# Minibinder substitutions against TsaE

The target was the tRNA threonylcarbamoyladenosine biosynthesis protein TsaE from an unclassified Bacteroidota bacterium. All structures and binding outcomes here were computed rather than measured.

Target sequence: MISFKVKSLEELNEAAAWVLQNIGNNKIVAFYTEMGAGKTTLIKEICKQLNCMSNVTSPTYTIVNEYNTFENNSIFHFDFYRLSSTKEIIDIGFEEYINSENYCFIEWPELAEALLPINCQKINIKVDEKQNRLLTLYV

Starting design: SRIELIKRLIEIAERILEELKKLLPPLYPVDPNSPPGQRVKKRRPDIDPDNDPIAIAKRAVRIIIIILERILQILRAQ

A model of the two together, with the target as the first chain:
């Protein structure tokens, strides 16, 4: 695993670039974070660097948002916080998204773990006592 | 041979996967209230999937697809 330290939320563009560089061609990324650690803000910056046309917001109620890029590609952004079972994730056709060769960014991925592909990239974000963020990418 | 067996298993799995995917509806209805350049999937709140035989069958098909994709991932790495 490898790590990147962010001293403020203003440095998230560097963190987003670091994530994109280190995941390579593995487009399925699961974010394991505590509440308030900045995962949606990081995902917004990642999408910006992927030339996303849309305003990125947490899909807590919608479960999945689809964003378009200027290159006419899709980005899928998931939030499973409000779900109670893995069956709900299966029922929305999650497998079609992760097999689509598009970026999938997954917040609150715990209910989906059995459904994730072998090459899923997993990121943890921790906040320390000085309000720095430590991003850890598990390979 | 082992190589021929693996190739045959891949061919069979791919053929089954193709047929199973035909049993599923289009992935999402587009929410007409979605912002331009952004699509939003909403849950369907008026059907309990656990009491609808068709929804249960579709879920089973999706589970089989997931398993087959995982098997293909393993076989192709050989």
């Amino acid at each position: 695993m490898i790590s990147f330290k962010v001293k403020s939320l203003e440095e998230l563009n560097e963190a987003a670039a670091w994530v994109l560089q280190n995941i390579g061609n593995n487009k399925i990324v699961a974010f394991y974070t505590e509440m308030g650690a900045g995962k949606t803000t990081l995902i917004k910056e990642i999408c910006k660097q992927l030339n996303c046309m849309s305003n990125v917001t947490s899909p807590t109620y919608t479960i999945v948002n689809e964003y378009n890029t200027f290159e006419n590609n899709s980005i899928f952004h998931f939030d499973f916080y409000r779900l109670s079972s893995t069956k709900e994730i299966i029922d929305i056709g999650f497998e079609e998204y992760i097999n689509s060769e598009n970026y999938c960014f997954i917040e609150w991925p715990e209910l989906a773990e059995a459904l994730l592909p072998i090459n899923c990239q997993k990121i943890n974000i921790k906040v320390d006592e000085k309000q720095n963020r430590l991003l850890t990418l598990y390979v | 041979s082992r190589i021929e067996l693996i190739k045959r298993l891949i061919e069979i799995a791919e053929r089954i996967l193709e047929e199973l995917k035909k049993l599923l509806p289009p992935l999402y209805p587009v929410d007409p209230n979605s912002p331009p350049g952004q699509r939003v999937k909403k849950r369907r709140p008026d059907i309990d999937p656990d009491n609808d035989p068709i929804a249960i069958a579709k879920r089973a098909v999706r589970i089989i697809i997931i398993i087959l994709e995982r098997i293909l991932q393993i076989l192709r790495a050989q």

The 78-residue binder paired its short strand with the target strand running from Val64 to Asn68. Its second helix lay across target Ile90 and Glu95 and reached the loop around Ile118. Each variant was made from, and compared with, the best design so far, called the parent.

## 1. V40Q, R59E, R62F

Binder Val40 touched target Thr62, while Arg59 formed a salt bridge with target Asp91, and Arg62 with Glu95 and Glu96. This variant was predicted to bind far worse and was dropped. It had no reliable placement on the target. Removing both positive charges from an acidic patch was a plausible cause, though V40Q may have contributed.

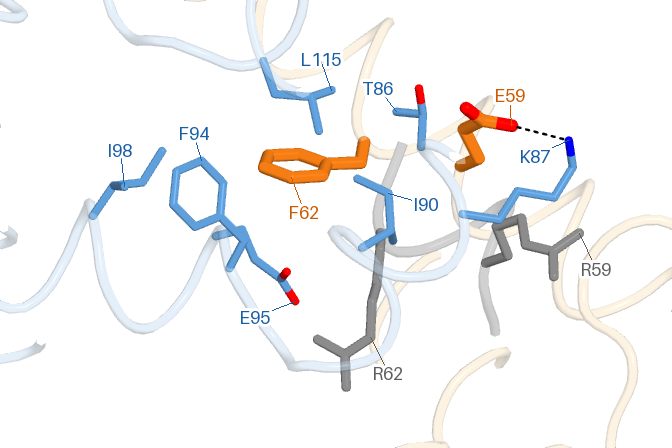
R62F and R59E near target Lys87, Ile90 and Glu95, with old side chains gray, new ones orange and target residues blue. Dashes in these pictures mark polar contacts in a single prediction; the description keeps to bonds found in a majority of the models.

## 2. L27K, Q73S

Binder Leu27 rested against target Glu96 and Tyr97, and Gln73 against target Ile118. Predicted binding strength seemed level with the parent, which stayed. Lys27 touched only Glu96, and Ser73 hardly reached Ile118. Backbone hydrogen bonds from the binder strand were lost, perhaps offset by new contacts from binder Val30 to target Glu66 and binder Ile74 to Ile118.

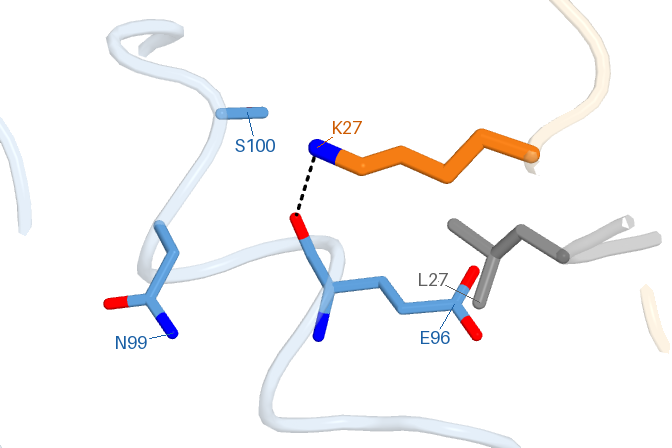
L27K near target Glu96 and Asn99, with the old binder laid onto the new pose.

## 3. L27K, G37H, D50V

Besides Leu27, this variant replaced binder Gly37, whose backbone hydrogen-bonded to target Ser54 and Asn68, and Asp50, which paired with target Lys87. According to the model, binding decreased, so the parent was kept. Docking was uncertain. L27K had been tolerated in variant 2, which pointed to crowding at position 37 or the missing Asp50 charge.

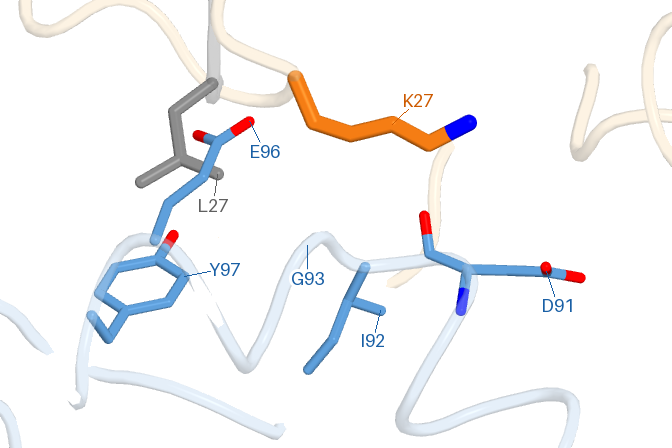
L27K near target Asp91, Glu96 and Tyr97.

## 4. R39H, R43E

Binder Arg39 held target Glu66 through a backbone hydrogen bond and a salt bridge. Arg43 touched target Ile63 and paired with Glu88. The computed outcome was essentially no change, and the parent stayed. His39 still touched Glu66 and hydrogen-bonded to target Asn68, while Glu43 met target Ile92. Neither salt bridge appeared indispensable.

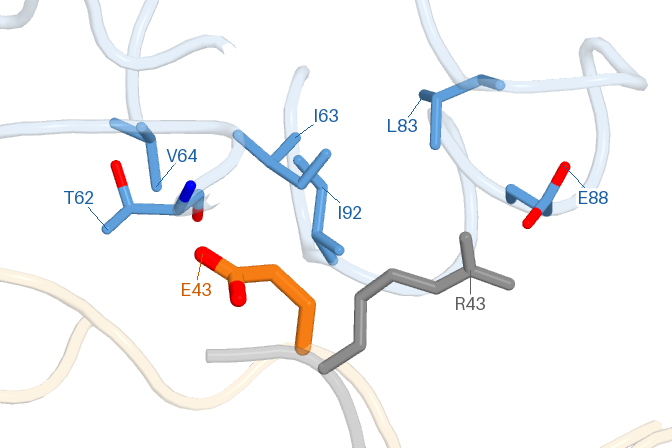
R43E near target Ile63, Glu88 and Ile92.

## 5. K41R, I63S

Binder Lys41 lay against target Val64, sharing a backbone hydrogen bond, and binder Ile63 touched target Ile90. Set against the parent, this variant was a stronger predicted binder and replaced it.

Arg41 formed a salt bridge with target Glu66, while Ser63 only grazed Ile90. Binder Arg39 gained hydrogen bonds to target Asn68 and Ser74, and binder Ile74 reached Ile118. Arginine's long reach may have outweighed the lost Val64 contacts, but neither substitution was tested alone.

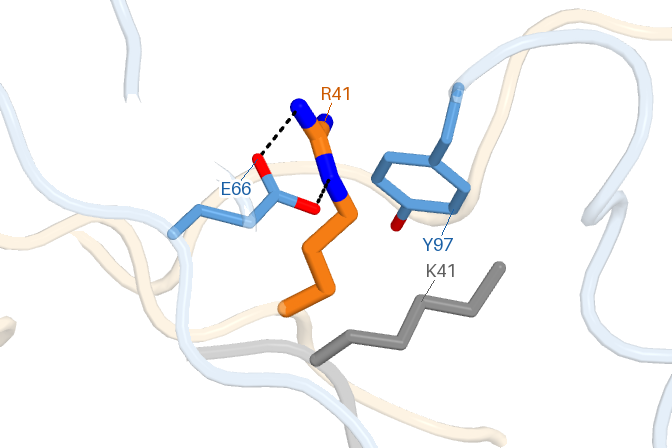
K41R near target Glu66 and Tyr97, with the old binder laid onto the new pose.

## 6. L27Y, R39T, R59Y

Binder Leu27 touched target Glu96 and Tyr97, and Arg39 and Arg59 paired with target Glu66 and Asp91, respectively. As modeled, the substitutions appeared to impair binding severely and were discarded. No dependable complex emerged. Since positions 27 and 39 had tolerated other residues, losing Arg59 was the leading suspect.

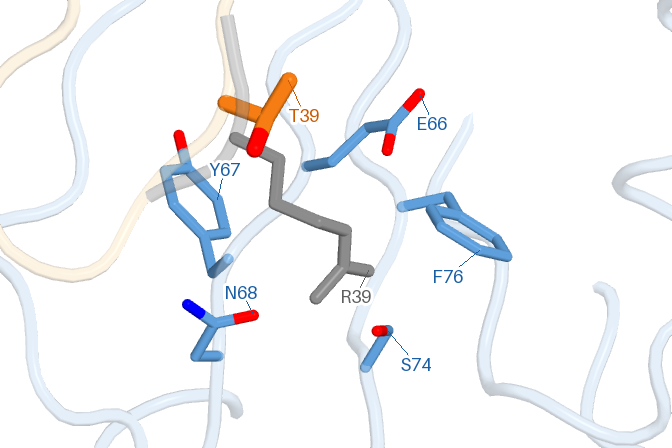
R39T near target Glu66, Asn68 and Ser74.

## 7. R62L, E69N

Binder Arg62 lay across target Ile90 and Gly93 while pairing with Glu95 and Glu96. Binder Glu69 touched target Asn99. This variant was expected to bind much worse, leaving the parent in place. Its position on the target was unresolved. Leucine can mimic arginine's nonpolar stem but not its charged tip, a likely problem beside glutamates.

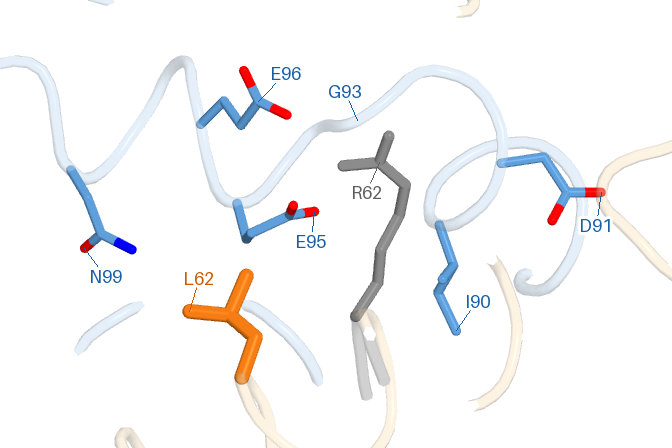
R62L near target Ile90, Glu95 and Glu96, with the variant laid onto the earlier pose.

## 8. Q38H, D50Q, R59W

Binder Gln38 touched target Tyr67, Asp50 now only brushed Lys87, and Arg59 contacted Lys87, Ile90 and Asp91. Predicted binding strength fell far below that of the parent, which was retained. The model could not settle on an arrangement. Tryptophan would relieve charge repulsion with Lys87, but it adds bulk and cannot form the Asp91 salt bridge, which may have mattered more.

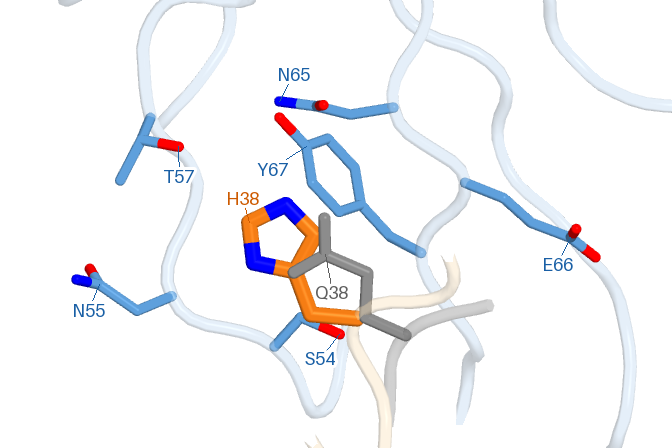
Q38H near target Ser54, Glu66 and Tyr67.

## 9. P36H, Q38L, R43Q

Binder Pro36 grazed target Ser54, Gln38 touched Tyr67, and Arg43 skimmed target Ile63, Val64 and Ile92. The model indicated a large decrease in binding, and the variant was rejected.

His36 made no lasting contact, Leu38 kept Tyr67, and Gln43 touched target Thr62. Binder Gly37 and Arg39 lost their hydrogen bonds to target Asn68. Replacing the rigid proline may have loosened the entry to the strand, though these contacts only partly explained so large a drop.

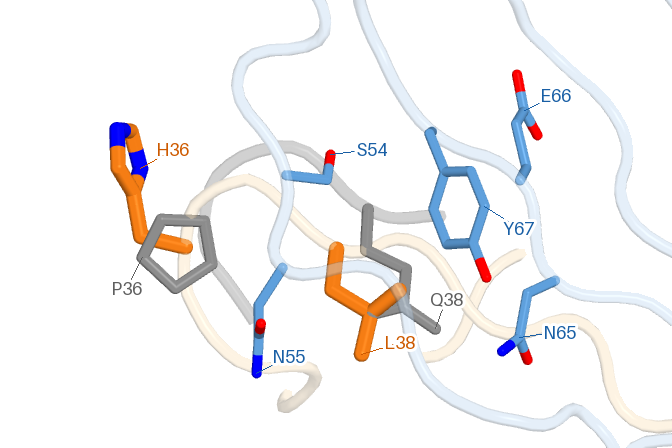
Q38L and P36H near target Ser54, Asn55 and Tyr67.

## 10. P36Q, E69K

Binder Pro36 lay at the edge of target Ser54, and Glu69 against target Asn99. The computed result was a steep decline, so the parent stayed. No trustworthy binding geometry was found. These modest contacts did not explain the loss, and either a more flexible loop or the charge reversal could have been responsible.

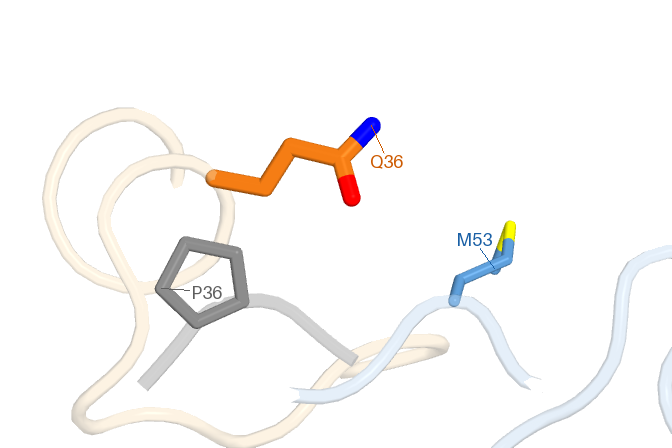
P36Q near target Met53.

## 11. Q38G, R62H

Binder Gln38 touched target Tyr67, and Arg62 paired with target Glu95 and Glu96. Against the parent, this was a far weaker predicted binder and was set aside. Its placement was unreliable. Histidine is shorter than arginine and mostly neutral, so it probably could not keep the salt bridges, while glycine may have destabilized the strand.

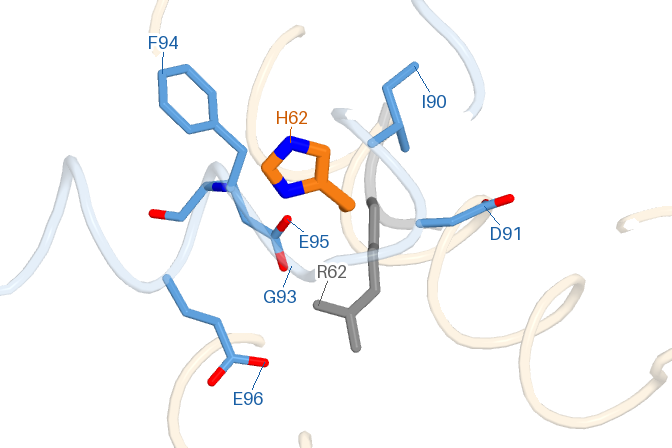
R62H near target Ile90, Glu95 and Glu96, with the variant laid onto the earlier pose.

## 12. R39T, R43W, R70L

Binder Arg39 engaged target Glu66, Asn68 and Ser74, and Arg43 lightly touched target Ile63, Val64 and Ile92. Arg70 hydrogen-bonded to the backbone of target Ala114 and Leu116. The modeled substitutions appeared to impair binding and were not kept.

Thr39 retained the backbone bond to Glu66 but lost the salt bridge and the other hydrogen bonds. Trp43 settled against target Ile63 and Ile92 and hydrogen-bonded to the Thr62 backbone. Leu70, whose side chain cannot donate hydrogen bonds, only brushed the target loop. The polar losses apparently outweighed the added packing.

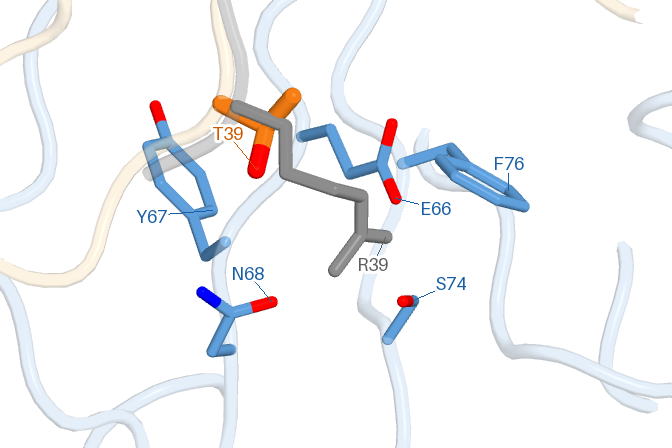
R39T near target Glu66, Asn68 and Ser74.

## 13. R59E, Q73R, I74S

Binder Arg59 paired with target Asp91. Gln73 touched target Pro117 and hydrogen-bonded to Asn119 and the Ile118 backbone, and Ile74 also touched Ile118. This variant was predicted to bind far worse and was dropped. It did not dock convincingly. Glu59 would face a like charge in Asp91, and Ser74 would give up nonpolar contact, so both may have hurt.

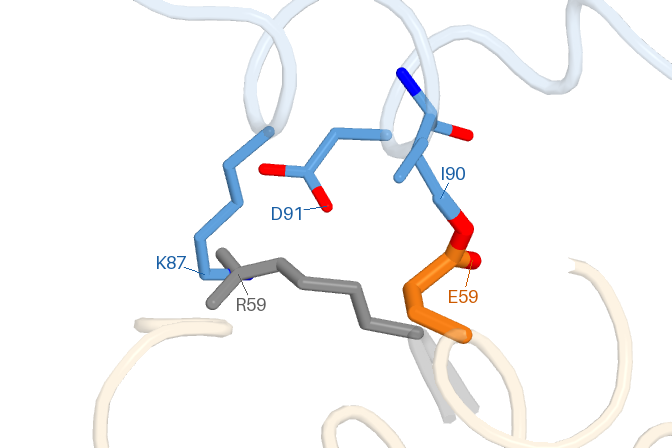
R59E near target Lys87, Ile90 and Asp91.

## 14. G37L, Q73W

Binder Gly37 made backbone hydrogen bonds to target Ser54 and Asn68, while Gln73 engaged target Pro117, Ile118 and Asn119. Computed binding strength seemed much lower than for the parent, which stayed. The bound arrangement was uncertain. As in variant 3, a side chain at position 37 may have obstructed the close backbone approach, although the bulky tryptophan was another candidate.

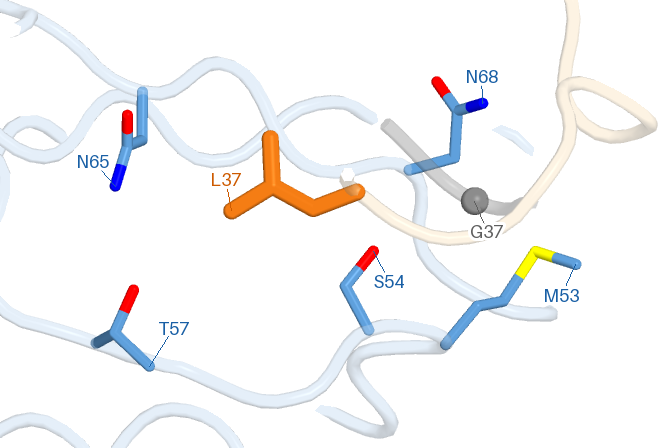
G37L near target Ser54 and Asn68, with the variant laid onto the earlier pose.

## 15. E19A, I65L, Q73L

Binder Glu19 had no persistent target contact, Ile65 touched target Glu95, and Gln73 engaged the Pro117 to Asn119 loop. According to the model, binding increased greatly, and this variant became the parent.

Ala19 stayed off the target, and Leu65 only grazed Glu95. Leu73 gave up glutamine's hydrogen bonds but lay against Pro117 and Ile118, a nonpolar surface suited to leucine. Binder Lys21 gained a salt bridge with target Glu96, and Leu27 and Tyr28 met Asp91, while Arg39 lost its bonds to Asn68 and Ser74. The gain may have reflected this wider adjustment and could not be assigned to one substitution.

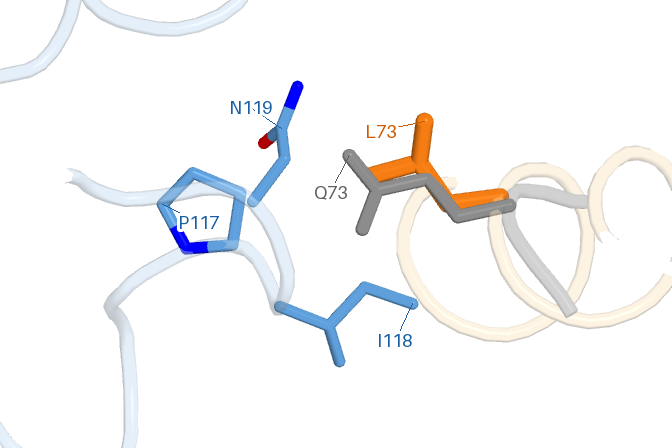
Q73L near target Pro117, Ile118 and Asn119.

## 16. G37A, R39E

Binder Gly37 hydrogen-bonded to target Ser54 and Asn68, and Arg39 paired with target Glu66. The predicted outcome was a sharp decline, and the parent was kept. No credible placement emerged. Glu39 would be expected to repel Glu66, and even alanine may have been too large at position 37.

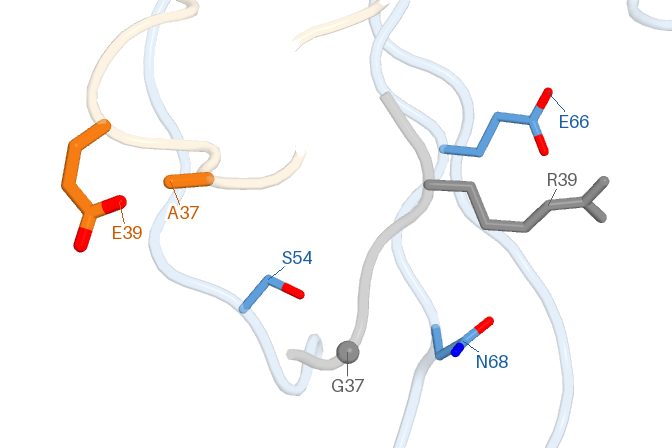
G37A and R39E near target Ser54, Glu66 and Asn68, with the variant laid onto the earlier pose.

## What the predictions favor

The best design was variant 15, carrying E19A, K41R, I63S, I65L and Q73L. It was predicted to bind far better than the start, with a confidently modeled interface.

Final design: SRIELIKRLIEIAERILEALKKLLPPLYPVDPNSPPGQRVRKRRPDIDPDNDPIAIAKRAVRSILIILERILLILRAQ

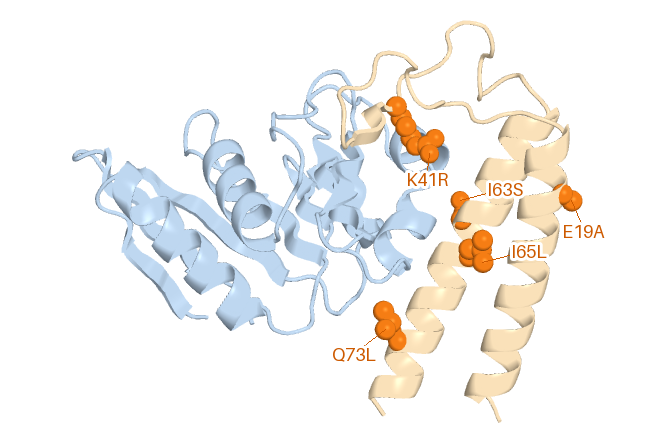
The final complex, with the target pale blue, the binder pale orange and side chains that differ from the start as orange spheres.

Because substitutions always came in groups, preferences at single positions remain inferences. The predictions favor long, positive side chains facing the target's acidic residues: binder Arg59 at Asp91, Arg62 at Glu95 and Glu96, Lys21 at Glu96, and Arg39 and Arg41 at Glu66. Every variant replacing Arg59 or Arg62 fared far worse, whereas position 39 tolerated histidine.

Along the target strand, they favor backbone pairing, with glycine at binder position 37 and Pro36 and Gln38 retained beside it. At the target's Ala114 to Ile118 loop, they favor a hydrogen-bond donor such as Arg70 and a medium-sized nonpolar residue such as Leu73. Binder Asp50, opposite target Lys87, and Glu69, against Asn99, are also best kept, on weaker evidence.

The changes to avoid are a side chain at binder position 37, a negative charge at 39 or 59, and aromatic or nonpolar replacements for Arg59 and Arg62.